# Designing a minibinder for a Dactylosporangium HTH gntR-type protein

The target is an HTH gntR-type domain-containing protein from Dactylosporangium.

Target sequence: MPADNNGDDRPEWERVAAGLRARIKAGQPGDRLPSIAELGAEYGVGATTVKMAISHLRATGEVRTRRGMGTFIPSGPADAAGD

Starting minibinder: PSPEEEVEMAERAFKRMAEEAVAEVPGKSKAEIRAILKRLIRKLSRLLKRVKEKVKHSAKLKEILFDAYLDAIMAFRHKAKVIYEAEQAQ

This is the structural model for those sequences.
Amino acid sequence: MPADNNGDDRPEWERVAAGLRARIKAGQPGDRLPSIAELGAEYGVGATTVKMAISHLRATGEVRTRRGMGTFIPSGPADAAGD
Amino acid sequence: PSPEEEVEMAERAFKRMAEEAVAEVPGKSKAEIRAILKRLIRKLSRLLKRVKEKVKHSAKLKEILFDAYLDAIMAFRHKAKVIYEAEQAQ
Repeated sequence: MPADNNGDDRPEWERVAAGLRARIKAGQPGDRLPSIAELGAEYGVGATTVKMAISHLRATGEVRTRRGMGTFIPSGPADAAGD
Repeated sequence: PSPEEEVEMAERAFKRMAEEAVAEVPGKSKAEIRAILKRLIRKLSRLLKRVKEKVKHSAKLKEILFDAYLDAIMAFRHKAKVIYEAEQAQ
């Protein structure tokens, strides 16, 4: 496995995803995440890296994206009754 | 097809390609899964290039297209990891 367990040699998008996961846990269902540009500035990474992190979190179900409206913390119990 | 329809078709194709790649994962080593991912990325990238040319004048459609491309890659990575780890636990 390339870059496996060399300290913090995780791909940049994985570090961003981990940081976003922590703030999602601290946030509220329905909260909107900052924009791609804002997250890029915050983490010191390019837009593609942020998009990869968000796509990963979308694949795991930790965020939902609404076209043209942004990325949100799922409102599981309140929104979908435990989908 | 309209530019919007081209993107919708590409989105479905990206998803189907990722699903087909996931179907190859059971029983595979990590090295073999990396090879499957490389082939998936090559297929996705070829389709992305063709559709991007057809919608080149719409920044919005290009963004939607690229996001769908990334989603296919990340869906594969997640599902492959889940399958691999489940097999290791048996």

Every structure and outcome here is a prediction, and none rests on a binding measurement.

## Helix 2 and the contacts around target K51

Trial 1 makes R34K/D67N in the starting design, the current lead. Binder R34, on helix 2, has no steady target contact, while D67, on helix 3, forms a salt bridge with target K51. Predicted affinity decreases sharply, and no reliable complex emerges. Asparagine keeps the shape of aspartate without its charge, so losing the salt bridge is a plausible cause, although R34K may contribute.

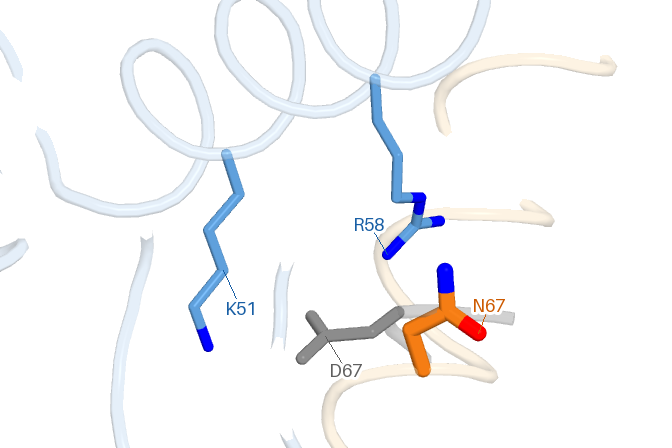
Binder D67N near target K51 and R58, with the old side chain gray, the new one orange and target residues blue. Only one of the repeated predictions is pictured each time, with dashes for its possible hydrogen bonds; the text counts only contacts that most of the models share.

Trial 2, K30V/R34Y, replaces two helix 2 residues that make no lasting contact with the target. The variant is expected to be a much weaker binder, and its placement is uncertain. The interface contacts do not explain this.

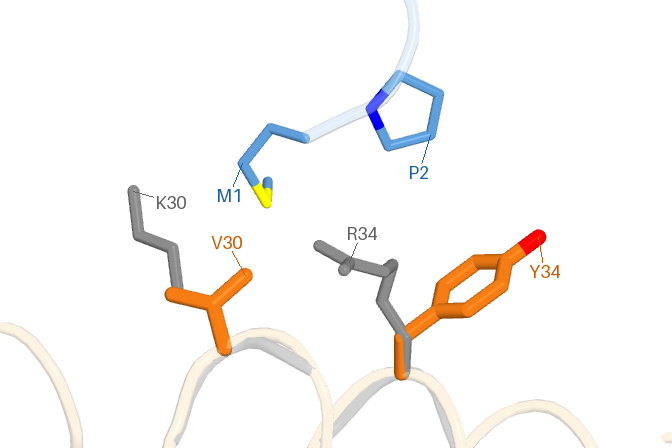
R34Y and K30V overlaid on the lead's pose, with target M1 and P2.

Trial 3 tests F66Y/L70M on helix 3, where F66 rests against target T48 and L70 against target K51 and M52. The pair is computed to be strongly unfavorable, leaving no dependable pose. Tyrosine adds a polar hydroxyl and methionine swaps a branched side chain for a flexible one, so either could disturb a close nonpolar fit.

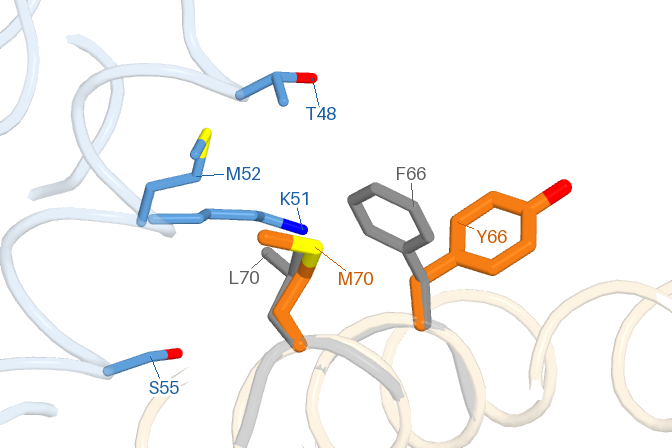
L70M and F66Y overlaid on the lead's pose, with target T48, K51, M52 and S55.

Trial 4 is I64Y/F66I. Binder I64 lies against target R67, and F66 against target T48. By the model, this variant is far less likely to bind and has no well-defined position on the target. The ring at 64 may be too bulky, or the isoleucine at 66 too short to replace phenylalanine.

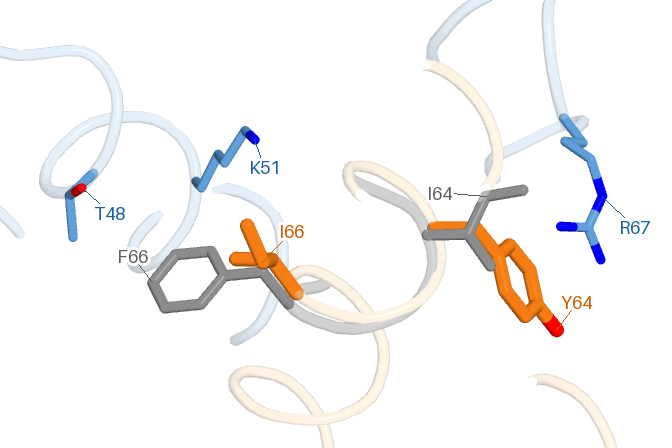
I64Y and F66I beside target T48, K51 and R67.

Trial 5 combines I41T on helix 2 with A59K/K81E on helix 3, at three binder positions without steady target contacts. Predicted affinity increases, and the variant becomes the current lead. The new side chains make no steady contacts either, and binder E63 loses its salt bridge with target K51. The contacts therefore give no reason for the gain, which cannot be assigned to any one replacement.

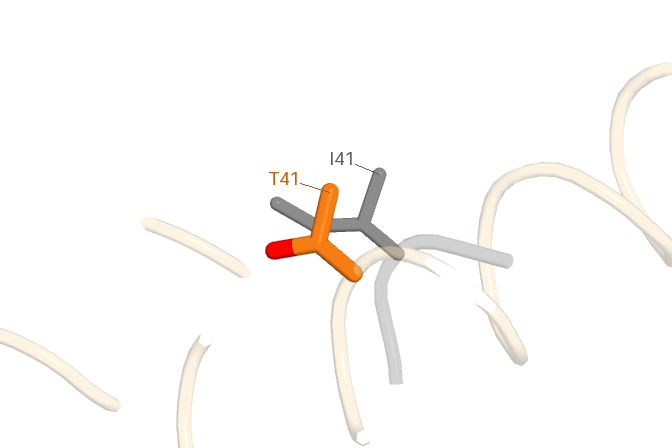
Binder I41T, with no target residue close enough to be drawn.

## The middle of helix 3 and target S55

Trial 6 introduces L70E/D71S/H78M. In the current lead, L70 touches target K51 and M52, and both L70 and D71 have a backbone hydrogen bond to target S55. D71 also makes a further hydrogen bond to S55 and a salt bridge with target R58, while H78 sits against target A59 and T60. The set is predicted to be severely damaging, and no trustworthy pose remains. It puts a charge into a nonpolar contact and removes the charge that pairs with R58, either of which could account for the loss.

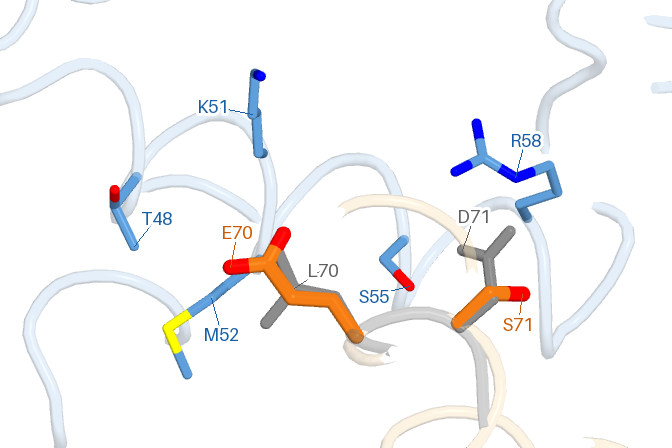
L70E and D71S overlaid on the lead's pose, with target T48, K51, M52, S55 and R58.

In trial 7, D71H/H78A replaces the aspartate that engages target S55 and R58 and the histidine that covers target A59 and T60. A far weaker binder is expected, with no settled binding mode. Histidine cannot supply the negative charge at 71, and alanine offers little surface at 78, so both contacts probably suffer.

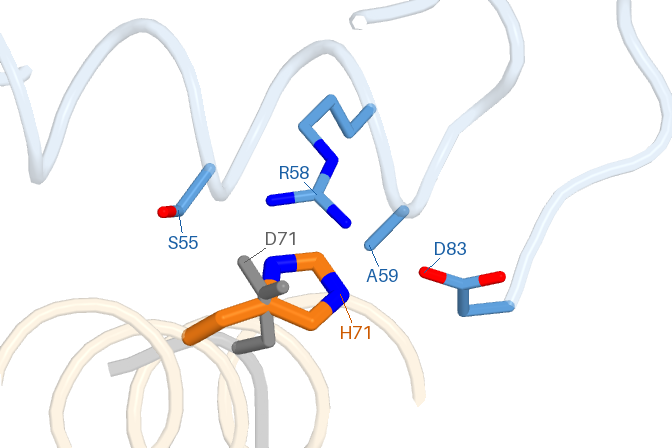
Binder D71H with target S55, R58, A59 and D83.

Trial 8, F66Y/L70A, returns to the binder residues that meet target T48, K51 and M52. Predicted affinity falls steeply, and the model cannot place the binder reliably. Alanine would leave a gap where leucine packed. However, F66Y is shared with trial 3, so the tyrosine could be responsible in both cases.

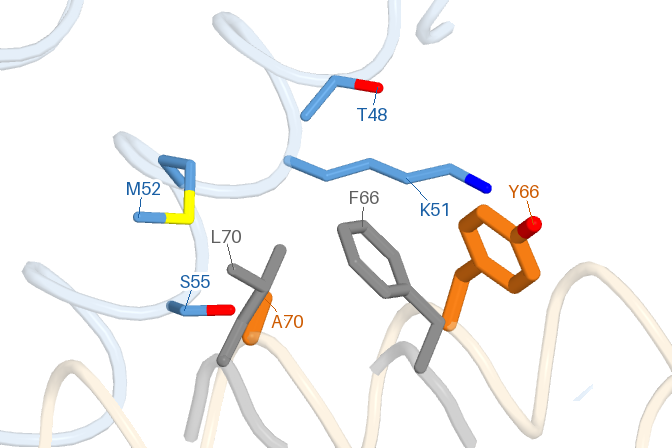
L70A and F66Y beside target T48, K51, M52 and S55.

## Binder position 74 and the patch around target W13

Trial 9 makes E63D/M74Y. Binder E63 now only grazes target K51, whereas M74 nestles among target W13, M52, S55 and H56. The pair is computed to be favorable and is carried forward into the current lead. D63 still has little contact with K51, and Y74 meets the same four residues as the methionine did. The backbone hydrogen bonds from L70 and D71 to target S55 disappear. A rigid aromatic ring may fill this patch better than a flexible chain, although E63D could share in the gain.

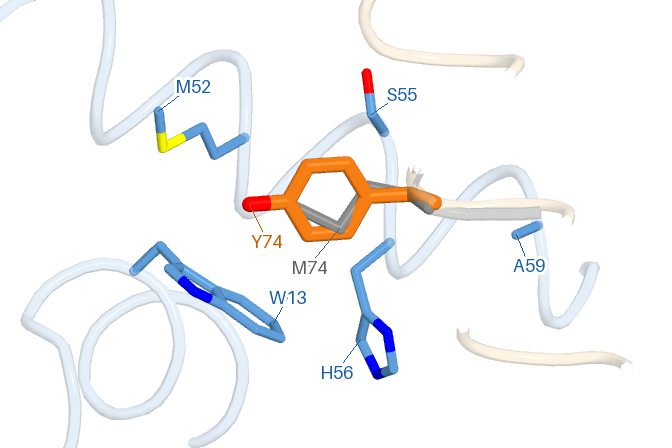
Binder M74Y among target W13, M52, S55, H56 and A59.

Trial 10 is E11D/Y74W. Binder E11, on helix 1, forms a salt bridge with target R67, and Y74 occupies the patch beside target W13. The model makes binding much less likely and finds no convincing complex. Tryptophan's double ring may overfill the site, or the shorter aspartate may fail to reach the arginine.

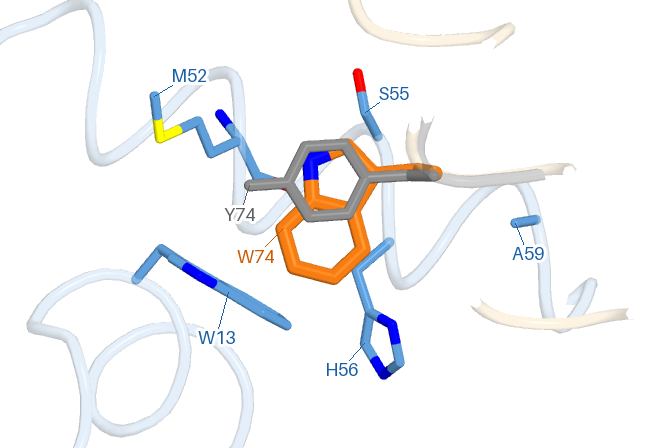
Y74W overlaid on the lead's pose, with target W13, M52, S55, H56 and A59.

Trial 11 pairs R34E, at a helix 2 position with no steady target contact, with Y74F, at the residue touching target W13, M52, S55 and H56. The variant is expected to be a stronger binder and takes over as the current lead. F74 keeps all four contacts, E34 makes no lasting ones, and binder R77 gains packing against target W13. This suggests that the site takes a six-membered ring and has no need of the hydroxyl. The charge reversal at 34 might also help, and the two effects are not separated.

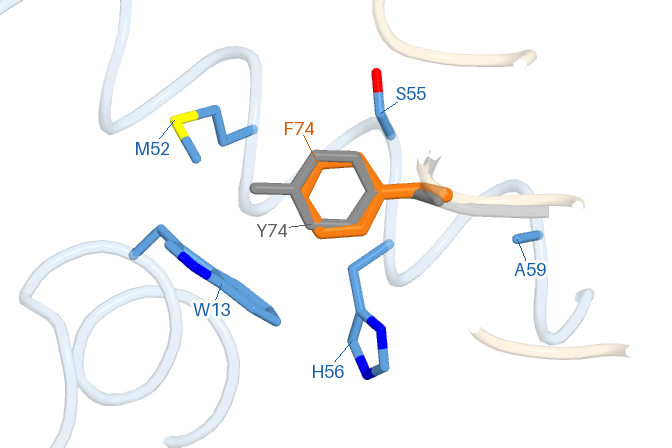
Binder Y74F among target W13, M52, S55, H56 and A59.

Trial 12, F74N/A75V, changes the phenylalanine in that patch and the neighboring alanine, which just brushes target A59. The replacements are predicted to be highly damaging, and the pose becomes unreliable. Small, polar asparagine is probably a poor partner for target W13 and M52. Valine, branched close to the backbone, may also suit the helix less well than alanine.

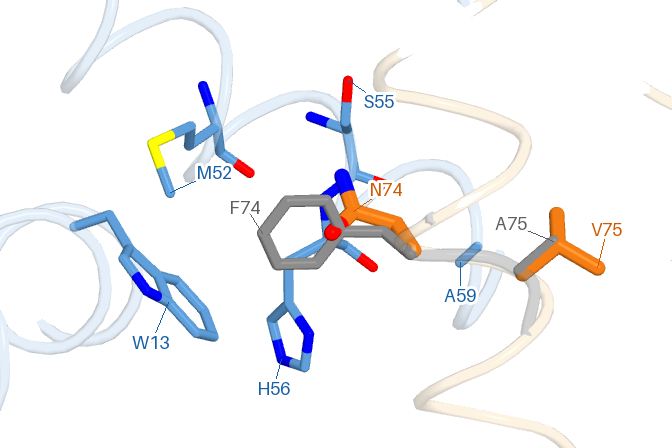
F74N and A75V overlaid on the lead's pose, with target W13, M52, S55, H56 and A59.

## Along helix 3, from target K51 to T60

Trial 13 tests L70Y/D71K. Binder L70 leans on target K51 and M52, and D71 pairs with target S55 and R58. Predicted affinity decreases greatly, with no credible docked arrangement. Lysine would put a positive charge next to R58 in place of a salt bridge, and tyrosine may crowd the space that leucine fills.

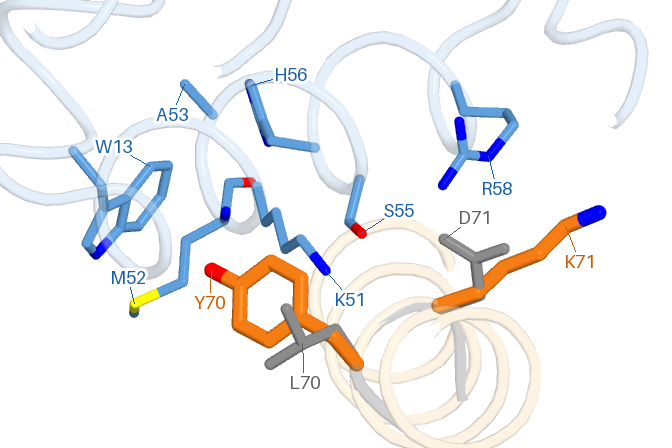
L70Y and D71K overlaid on the lead's pose, with target W13, K51, M52, A53, S55, H56 and R58.

In trial 14, F74H/H78T alters the ring beside target W13 and M52 along with the histidine over target A59 and T60. The combination is computed to be very unfavorable, and the binder's position is left uncertain. Histidine is aromatic but smaller and more polar than phenylalanine, so a ring alone may not be enough at 74. Threonine may also cover less of the target at 78.

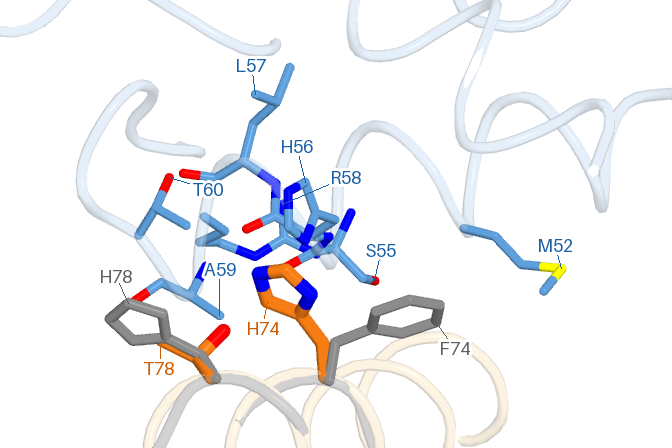
F74H and H78T overlaid on the lead's pose, with target M52, S55, H56, L57, R58, A59 and T60.

Trial 15 makes D67Y/H78V, replacing a salt-bridge partner of target K51 and the residue resting on target A59 and T60. A much weaker binder is expected. The complex can still be modelled: Y67 lies against target K51, I54 and R58, and V78 keeps contact with target A59 and T60. The added packing apparently does not make up for the lost charge pair, in line with trial 1, though valine could also be a poorer fit at 78.

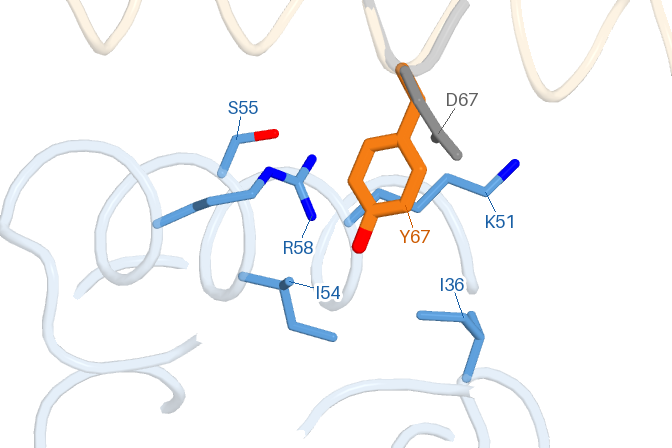
Binder D67Y with target residues including K51, I54, S55 and R58.

Trial 16 is D63K/I64A/L70R. In the current lead, D63 forms a salt bridge with target K51, I64 touches target R67, and L70 touches target K51 and M52. By the model, binding is far less likely, and no pose is well supported. Two new positive charges near K51 would probably be repelled, while alanine gives up most of the packing surface at 64.

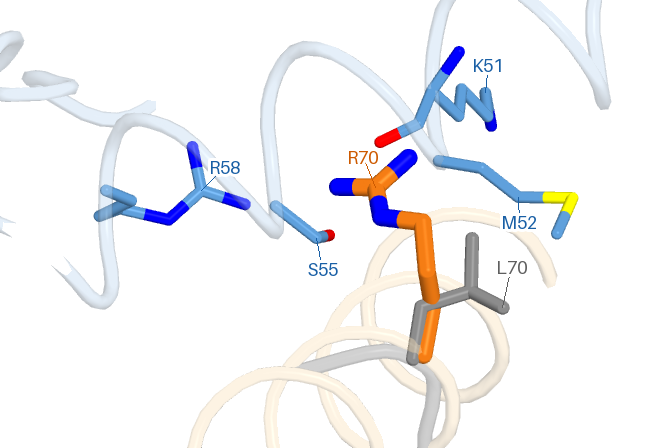
L70R overlaid on the lead's pose, with target K51, M52, S55 and R58.

## The whole interface

The best design is the one from trial 11. It differs from the start by R34E/I41T/A59K/E63D/M74F/K81E, has a confidently modelled interface, and is expected to be a much stronger binder.

Final sequence: PSPEEEVEMAERAFKRMAEEAVAEVPGKSKAEIEAILKRLTRKLSRLLKRVKEKVKHSKKLKDILFDAYLDAIFAFRHKAEVIYEAEQAQ

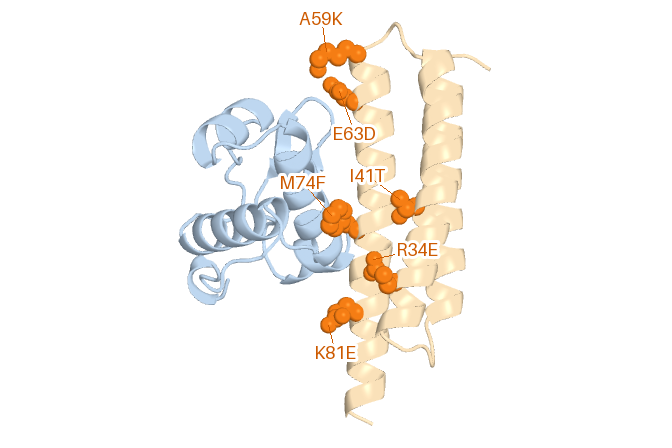
The final complex, with the target pale blue, the binder pale orange and side chains that differ from the start as orange spheres.

Every trial changes several residues at once, so preferences at single positions are inferences. The predictions favor a binder whose helix 3 presents both nonpolar and acidic side chains. Position 74 appears to want a sizeable, mostly nonpolar group against target W13, M52, S55 and H56. Phenylalanine is there in the best design, and tyrosine and methionine are also accommodated. Around it, the modelled packing comes from binder L70 on target K51 and M52, F66 on T48 and K51, I64 on R67, R77 on W13, and H78 on A59 and T60.

The target's positive charges are best met, in these predictions, by acids: binder D63 and D67 for target K51, D71 for R58 with a hydrogen bond to S55, and E11 for R67. The predictions argue against removing the charge at 67 or 71, placing positive residues near target K51 or R58, replacing F66, L70 or H78 with the residues tried, and using tryptophan, histidine or asparagine at 74.